Scientist: How does the starting nanobody sit on its target, a PIG-L family deacetylase from Burkholderiales?

The target is: MECWLSGPCIVISPHLDDGVFSCGELIAHMPGTVVATVLAGIPDPSPRVTGWDAAAGFDSAARAVACRRGEDRAALALLRARPRWLDFFDGQYAGSPRWEALVDGLDALLGAEDPHAVLFPAGLRHPDHVLVHRAMLAVRRRRPHGIWLMYEDALYRCLPGLMQLRLLALARQGLVATPVPAAPAGRLGRKRAAVECYRSQLRVLVSHARGYADALAPERYWRIDAAAENRFP

The starting binder is: EVQLVESGGGLVQPGGSLTLSCAASGSISRIILRAWYRQAPGKKRELVAGIELGEGPDYADSVKGRFTISRDNAKNSVYLQMNSLRAEDTAVYYCAVLTDIYLGGYHWGQGTLVTVSS

Co-folded model of the target and the binder:
């Protein structure tokens, strides 16, 4: 693990929990890692509560996001990582953000943090994960020389064929995805403790057939590069 | 609840063509993925082709250039045009969809058998 990652990293998390669920063991090996949650905006008061937030025990979206930010802070403290929270709204609260604002916001975040490596989601199943994946690919086009690692999204990576479809889509876009040969190991206990800080989310997840067990399954990563160019005279 | 019914399987000679159809019915939430899988005897079920919401179609390397996936949203249907069939394409073909129901898994059809033999 440490042999191929030297220097500060940023993990791009669609929601308040995803970066830890997908990458928590890796993060535990790299103190000082920034975990930036894209869809962490606190919405204005609303008379409606979403079904997800109600199931998590909340009576408002603003209280839900505020509580979830606190859970994220606690989880990342256990991993010795630093939170960043962008103000774009979770898809359950609003339609998609303006595309240009999302890409520019993420580009500015990378400029401010100046990371050695960027970890971003494969964008599996969930529309918000797909949105963040696509936005990070757009940012990558502006910054092609960095180290770009795509992580398999916890809770969704177990669905058959989703990763295969993502890899095919990347190839269609002229990108090469190379699996990372060494998975992070030796920090699962700390990852588990961090995952368990997201109590409101676990409350809902345990009522579903698969629960959150996949958040504790082995982490998988892919290095993303442009396809080789033929530059012969 | 979503129900999927496949049709169009059968016996065909090598080099031949078949069109598989899959009609979705029932309480249909927004579909985010439409796919075809196949399972040959003694092998694991494998992806053949898929259309993810907001993406173009993608194909497994073993069928690229020979198979075409398409959809008809008005009929809630997905199709697989199979050309230049080979003996190794012999399998039970399954239609699969993912809907926008959070944490939901695949809805599967019962499968339709395609046999490629002289």
């Amino acid at each position: 693990m440490e042999c191929w990652l030297s220097g500060p990293c940023i993990v791009i998390s669609p929601h308040l929990d995803d970066g830890v669920f997908s990458c928590g063991e890796l993060i535990a090996h790299m103190p000082g890692t920034v975990v930036a949650t894209v869809l962490a905006g606190i919405p204005d008061p609303s008379p409606r509560v979403t079904g997800w937030d109600a199931a998590a025990g909340f009576d408002s979206a603003a209280r839900a996001v505020a509580c979830r930010r606190g859970e994220d802070r606690a989880a990342l403290a256990l991993l010795r990582a630093r939170p960043r929270w962008l103000d774009f709204f979770d898809g359950q609260y609003a339609g998609s953000p303006r595309w240009e604002a999302l890409v520019d916001g993420l580009d500015a975040l990378l400029g401010a943090e100046d990371p050695h490596a960027v970890l971003f989601p494969a964008g599996l199943r969930h529309p918000d994960h797909v949105l963040v994946h696509r936005a990070m690919l757009a940012v990558r086009r502006r910054r092609p020389h960095g180290i770009w690692l795509m992580y398999e999204d916890a809770l969704y990576r177990c669905l058959p064929g989703l990763m295969q479809l993502r890899l095919l889509a990347l190839a269609r876009q002229g990108l090469v995805a190379t699996p990372v040969p060494a998975a992070p190991a030796g920090r699962l206990g700390r990852k588990r403790a961090a995952v368990e800080c997201y109590r409101s989310q676990l409350r809902v997840l345990v009522s579903h057939a698969r629960g959150y067990a996949d958040a504790l399954a082995p982490e998988r990563y892919w290095r993303i590069d442009a396809a080789a160019e033929n530059r012969f005279p | 609840e979503v129900q999927l019914v496949e049709s169009g399987g059968g016996l065909v000679q090598p080099g031949g063509s078949l069109t598989l159809s899959c009609a979705a019915s029932g309480s249909i939430s927004r579909i985010i993925l439409r796919a075809w899988y196949r399972q040959a005897p003694g092998k694991k079920r494998e992806l053949v082709a898929g259309i993810e919401l907001g993406e173009g179609p993608d194909y497994a390397d073993s069928v690229k250039g020979r198979f075409t996936i398409s959809r008809d949203n008005a009929k809630n249907s997905v199709y697989l045009q199979m050309n230049s069939l080979r003996a190794e394409d012999t399998a039970v073909y399954y239609c699969a969809v993912l809907t926008d129901i959070y944490l939901g898994g695949y809805h599967w059809g019962q499968g339709t058998l395609v046999t490629v033999s002289s």

Colleague: All structures and outcomes here come from computation, not measurement. Numbering runs sequentially along each chain, without an antibody scheme.

The binder's CDR2 is acidic: E52 pairs with target R166, E55 with target R134 and R172, and D58 with R172 too. In CDR3, T99 and I101 make backbone hydrogen bonds to target R125, while Y102 and L103 rest against target W52. CDR1's L33, framework Y37 and L47, and CDR3's L98 and Y106 cover the target's largely nonpolar stretch from L159 to L165.

Scientist: What does the first trial, E55D in CDR2, do?

Colleague: It is predicted to destabilize the complex greatly. Glutamate bridges target R134 and R172, whereas the aspartate variant has no reliable placement. The charge is unchanged, so shorter reach may be the difficulty in this background.

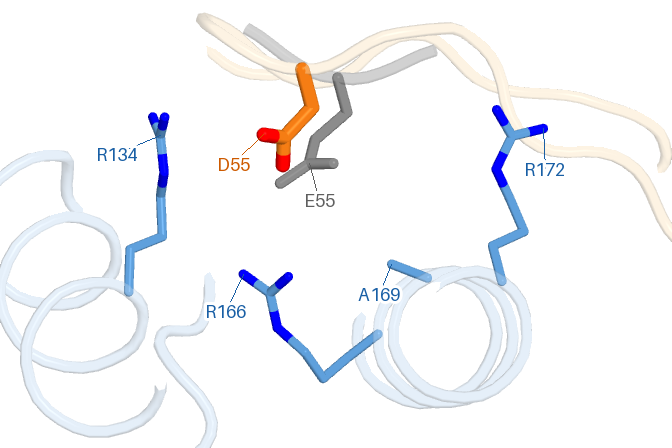
E55D near target R134, R166 and R172, with the old side chain gray, the new one orange and target residues blue. Here and below, any dashes link polar atoms that lie close in one sampled model; some don't hold up in repeat predictions, and the text doesn't count them.

Scientist: And L98I in CDR3?

Colleague: The predicted effect is strongly negative. Leucine lies against target L162, and with isoleucine the binder's position becomes uncertain. Branching closer to the backbone may spoil the fit despite similar hydrophobicity.

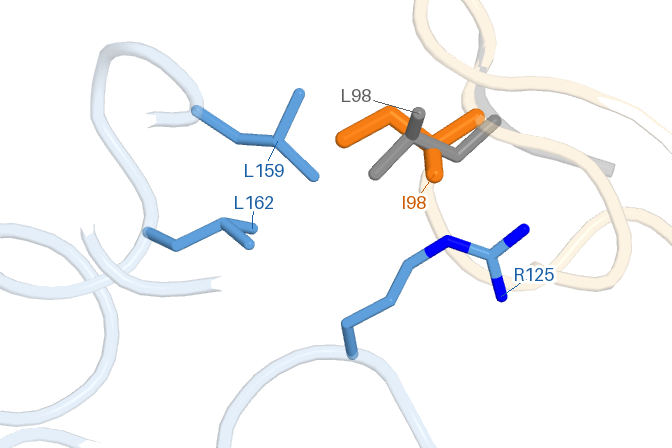
L98I overlaid on the earlier pose, with target R125, L159 and L162.

Scientist: What about L33P, Y59F and Y106L, one in each CDR?

Colleague: Together they are expected to reduce affinity sharply. Originally L33 meets target L165, Y59 grazes target L168, and Y106 covers target L159 and P160, hydrogen bonding to the latter's backbone. No dependable arrangement emerges afterward. Proline could distort CDR1, and leucine lacks tyrosine's hydroxyl, but neither swap is isolated.

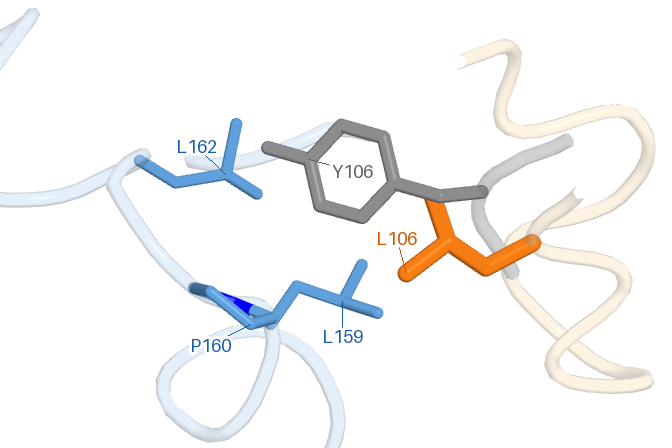
Y106L overlaid on the earlier pose, with target L159, P160 and L162.

Scientist: How does I101G in CDR3 fare?

Colleague: It is predicted to destabilize the complex. The backbone hydrogen bond to target R125 survives, and binder I32, D58 and Y102 even gain contacts with target P127, A169 and L205, respectively. The contacts don't explain the loss; perhaps glycine makes the loop too flexible.

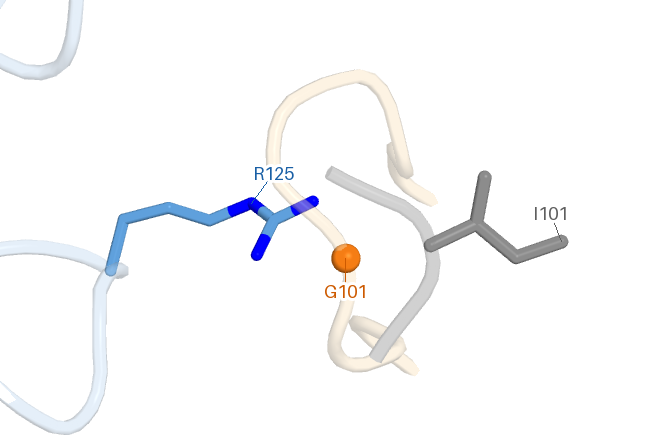
I101G beside target R125.

Scientist: Suppose P57D in CDR2 comes with D100G and Y102W in CDR3?

Colleague: A large drop in affinity is expected. P57 only brushes target R172, and D100 target R125 and P127, while Y102 sits against target W52 and H126. The variant cannot be placed with confidence. Altered loop flexibility or tryptophan's bulk could be responsible.

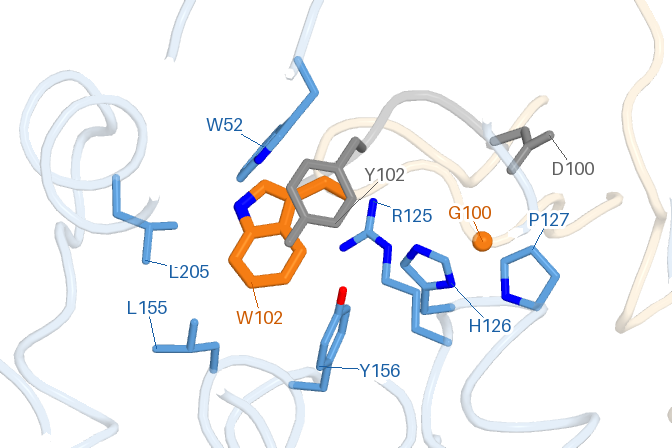
Y102W and D100G, with target W52, R125, H126 and P127.

Scientist: And the single CDR2 swap G56N?

Colleague: Its predicted effect is very negative. Glycine scarcely reaches target R172, and asparagine leaves the binding geometry unresolved. So faint a contact explains little, but the turn may need glycine's small size or backbone freedom.

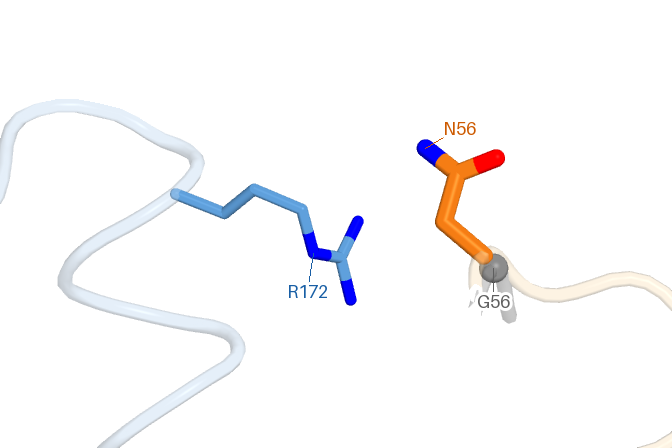
G56N overlaid on the earlier pose, beside target R172.

Scientist: What happens with I32W, D58M and Y106V, spread across the CDRs?

Colleague: They are predicted to destabilize the complex severely. In the current lead, I32 leans on target R125, D58 pairs with target R172, and Y106 bonds to target P160. The variant has no trustworthy pose. It adds bulk, removes a charge and loses an aromatic ring with its hydroxyl, and any of these might matter.

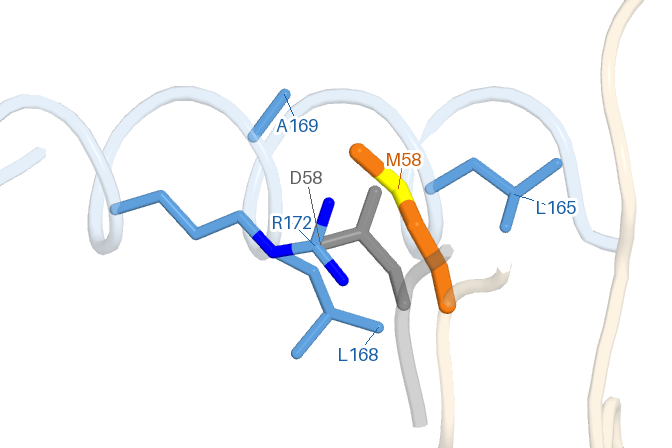
D58M among target L165, L168, A169 and R172.

Scientist: How about D58N in CDR2 with L98I and T99I in CDR3?

Colleague: That set is expected to reduce affinity greatly. No clear placement shows what becomes of the original contacts with target R172, L162 and R125. Neutral asparagine cannot preserve D58's salt bridge, but L98I is already unfavorable alone, so the other swaps' roles remain unknown.

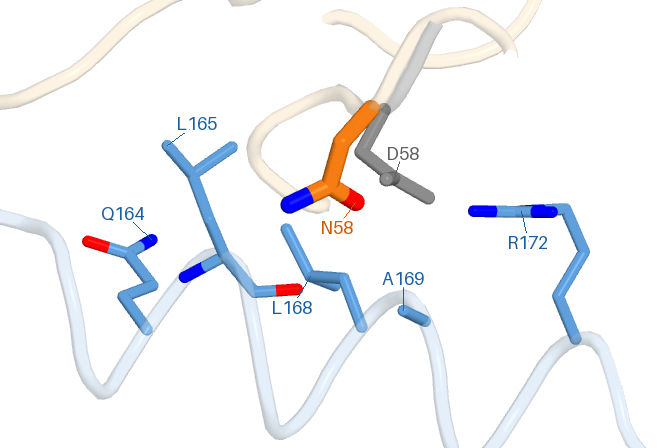
D58N overlaid on the earlier pose, with target L168 and R172.

Scientist: What does E52D do in CDR2?

Colleague: The predicted effect is large and negative. Binder E52 forms a salt bridge with target R166, while the aspartate version finds no convincing orientation. With one less methylene, its carboxylate may fall short.

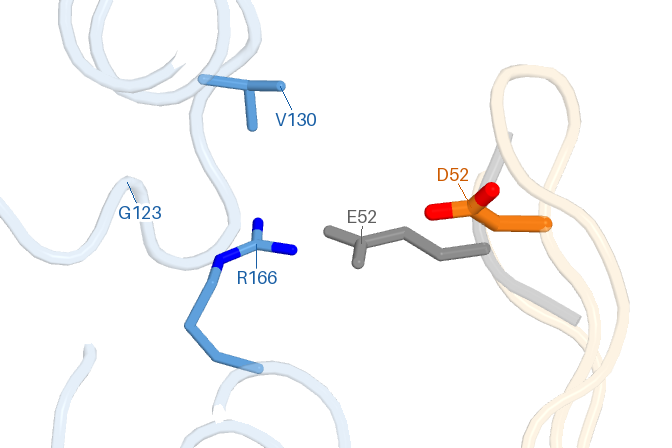
E52D overlaid on the earlier pose, with target G123, V130 and R166.

Scientist: And I32D, G56T and Y102W, one per CDR?

Colleague: This trial is predicted to destabilize the complex heavily. Beforehand, I32 contacts target R125, G56 skims target R172, and Y102 meets target W52 and H126. Afterward the docking is uncertain. An acid near arginine seems attractive, but any gain could be masked by a constrained turn or the larger ring.

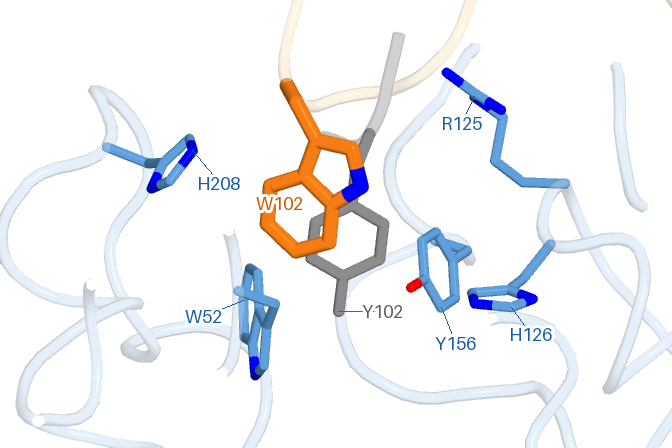
Y102W overlaid on the earlier pose, with target W52, H126 and Y156.

Scientist: What about E55D in CDR2 with T99P and I101S in CDR3?

Colleague: Together they are predicted to stabilize the complex greatly, and this becomes the current lead. D55 retains the salt bridge to target R172 but not R134. P99 and S101 keep the backbone hydrogen bonds to target R125, and serine adds another bond to it. Binder D58 also gains contact with target A169, and Y102 a backbone hydrogen bond to target Y156.

Proline may steady CDR3 while serine offers arginine a polar partner, though neither is tested alone. Since E55D by itself is unfavorable, a single swap's outcome need not foretell a combination's.

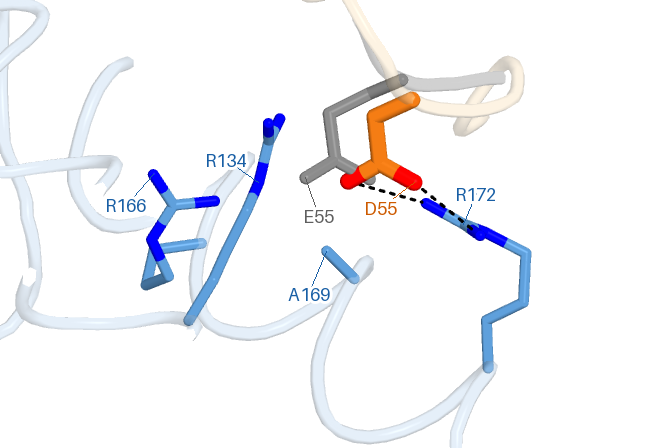
E55D with target R134, R166, A169 and R172.

Scientist: On that background, what does R34Y in CDR1 do?

Colleague: It is expected to enhance affinity, and joins the three previous swaps in the current lead. Neither residue makes lasting contact with the target, so contacts offer no explanation. Tyrosine might support the binder's loops, or removing a positive charge might help against an arginine-rich site.

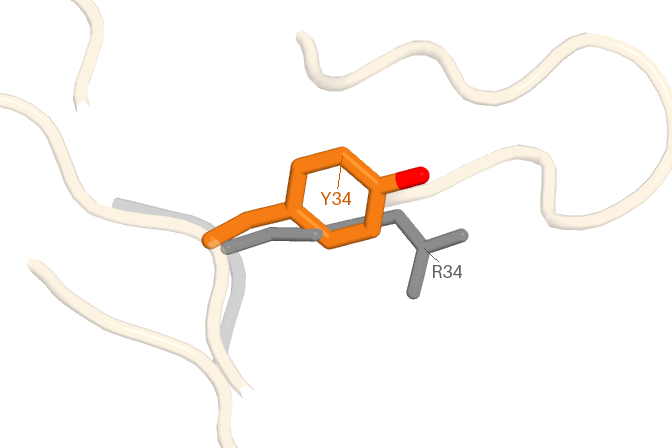
R34Y, with no target residue near enough to be drawn.

Scientist: And L98D in CDR3?

Colleague: The predicted effect is strongly negative. Leucine now nestles against target R125 and L162, and aspartate yields no credible placement. Burying a charge there is probably costly. With isoleucine also disfavored, both shape and nonpolar character seem to count.

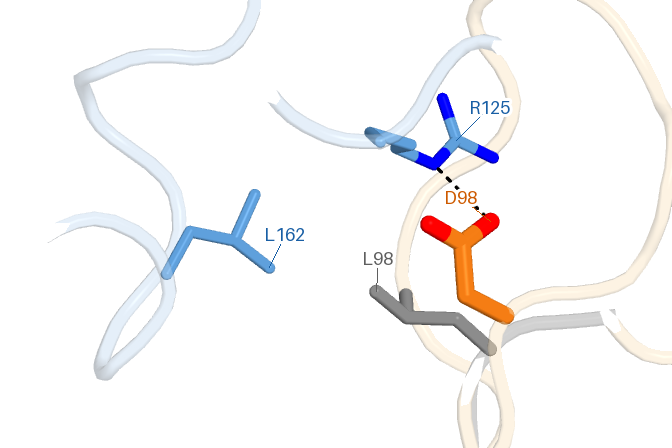
L98D beside target R125 and L162.

Scientist: How does D58I in CDR2 compare?

Colleague: It is expected to reduce affinity substantially. Aspartate touches target L168 and A169 and forms a salt bridge with R172. Isoleucine contacts those residues and target L165 too, but cannot pair charges. Extra nonpolar contact apparently does not replace that bridge.

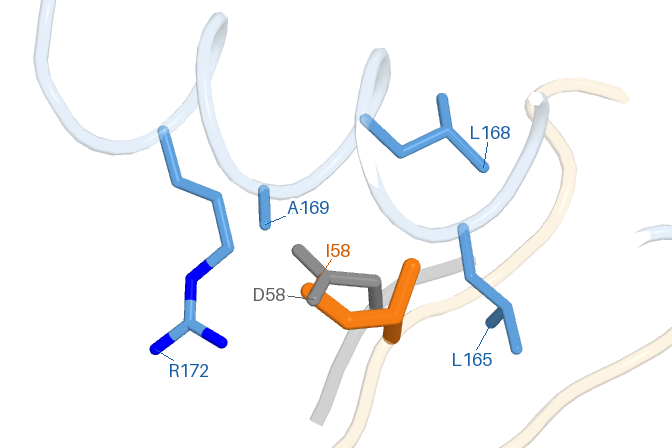
D58I among target L165, L168, A169 and R172.

Scientist: What follows from I32E, G54Q and L103Y, across the three CDRs?

Colleague: They are predicted to destabilize the complex markedly. E32 retains little of isoleucine's contact with target R125, and Q54, like glycine, only grazes target R134. Y103 keeps target W52 and H208 and adds L205. However, binder Y102 loses its contact with target W52 and its bond to Y156, and target R166 switches from binder E52 to D55. The cost may lie in this wider rearrangement, which cannot be assigned to one swap.

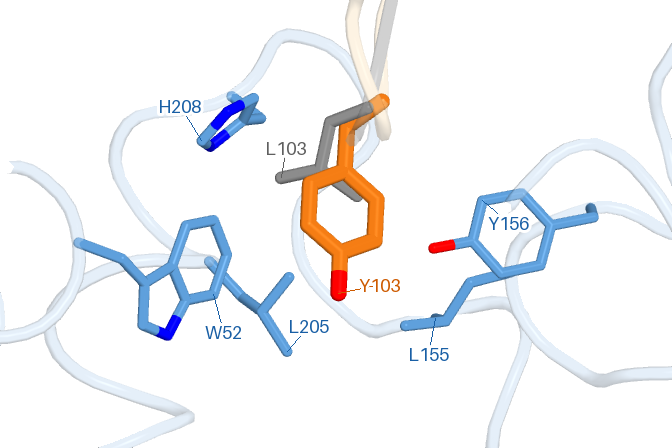
L103Y with target W52, Y156, L205 and H208.

Scientist: And D55E and D58T in CDR2, with D100P in CDR3?

Colleague: Their predicted effect is very negative. Both salt bridges to target R172 disappear: E55 merely brushes target R134 and R166, and T58 rests on target L165 and L168. Position 100 stays peripheral, shifting from target P127 to R125. Losing the charge pairs is a plausible cause, though proline could also strain CDR3.

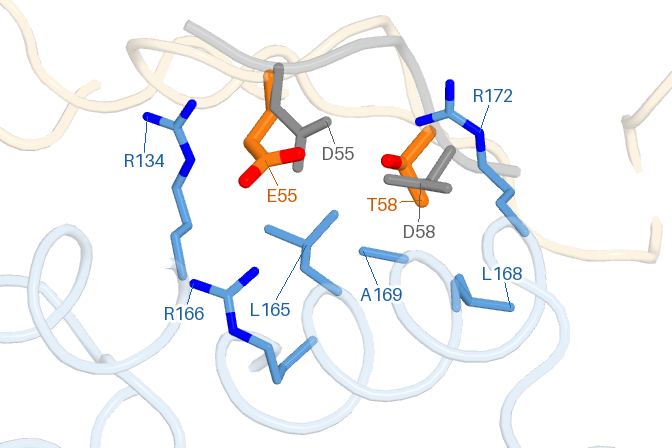
D58T and D55E, with target R134, R166, L168 and R172.

Scientist: What about E52Y and D58Y in CDR2, with S101E in CDR3?

Colleague: These are expected to reduce affinity greatly. Binder Y52 bonds to target R125's backbone and lies against target L162 and L165, while Y58 meets target L165 and L168. E101 keeps its backbone bond to R125, and L98 gains target L159. Yet the salt bridges from binder positions 52, 55 and 58 all vanish, as does Y102's bond to target Y156. Again, added packing seems a poor exchange for paired charges.

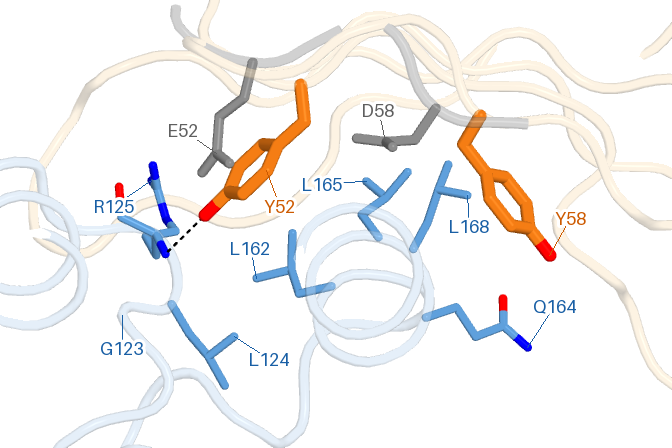
D58Y and E52Y, with target R125, L162, L165 and L168.

Scientist: Which design comes out best overall?

Colleague: The one carrying R34Y, E55D, T99P and I101S. Its interface is confidently modelled, and the swaps together are expected to enhance affinity greatly over the start.

Its sequence is: EVQLVESGGGLVQPGGSLTLSCAASGSISRIILYAWYRQAPGKKRELVAGIELGDGPDYADSVKGRFTISRDNAKNSVYLQMNSLRAEDTAVYYCAVLPDSYLGGYHWGQGTLVTVSS

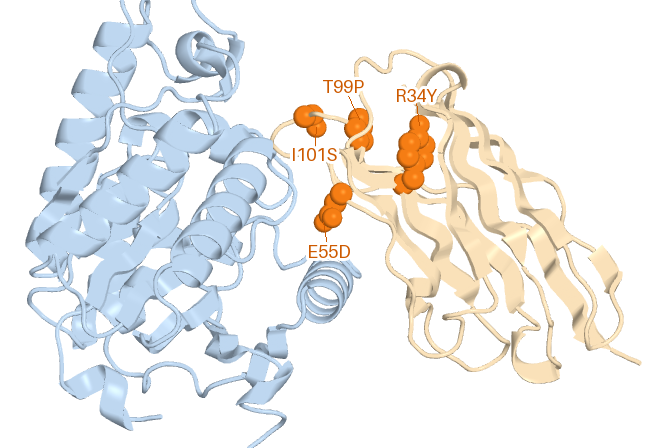
The whole final complex, with the target pale blue, the binder pale orange and side chains that differ from the start as orange spheres.

Scientist: So what does this target want from a binder?

Colleague: The predictions favor acids in CDR2 facing the target's arginines: glutamate at 52 for R166, and aspartates at 55 and 58 for R172. D55 is supported only alongside P99 and S101, which join binder G104 in making backbone hydrogen bonds to target R125.

They also favor well-fitted nonpolar and aromatic side chains. Binder L98 against target L162 has the most direct support. The model also places I32 on target R125, L33 and L47 on target L165, and Y102 and L103 on target W52, while Y37 and Y106 hydrogen bond to the backbone of target P160. Away from direct contact, tyrosine is preferred to arginine at binder position 34.

The predictions argue against trading the CDR2 salt bridges for more packing, shortening E52, replacing G56, or putting glycine at 101. At 98, they disfavor both aspartate and leucine's close relative isoleucine, so even a conservative swap needs checking.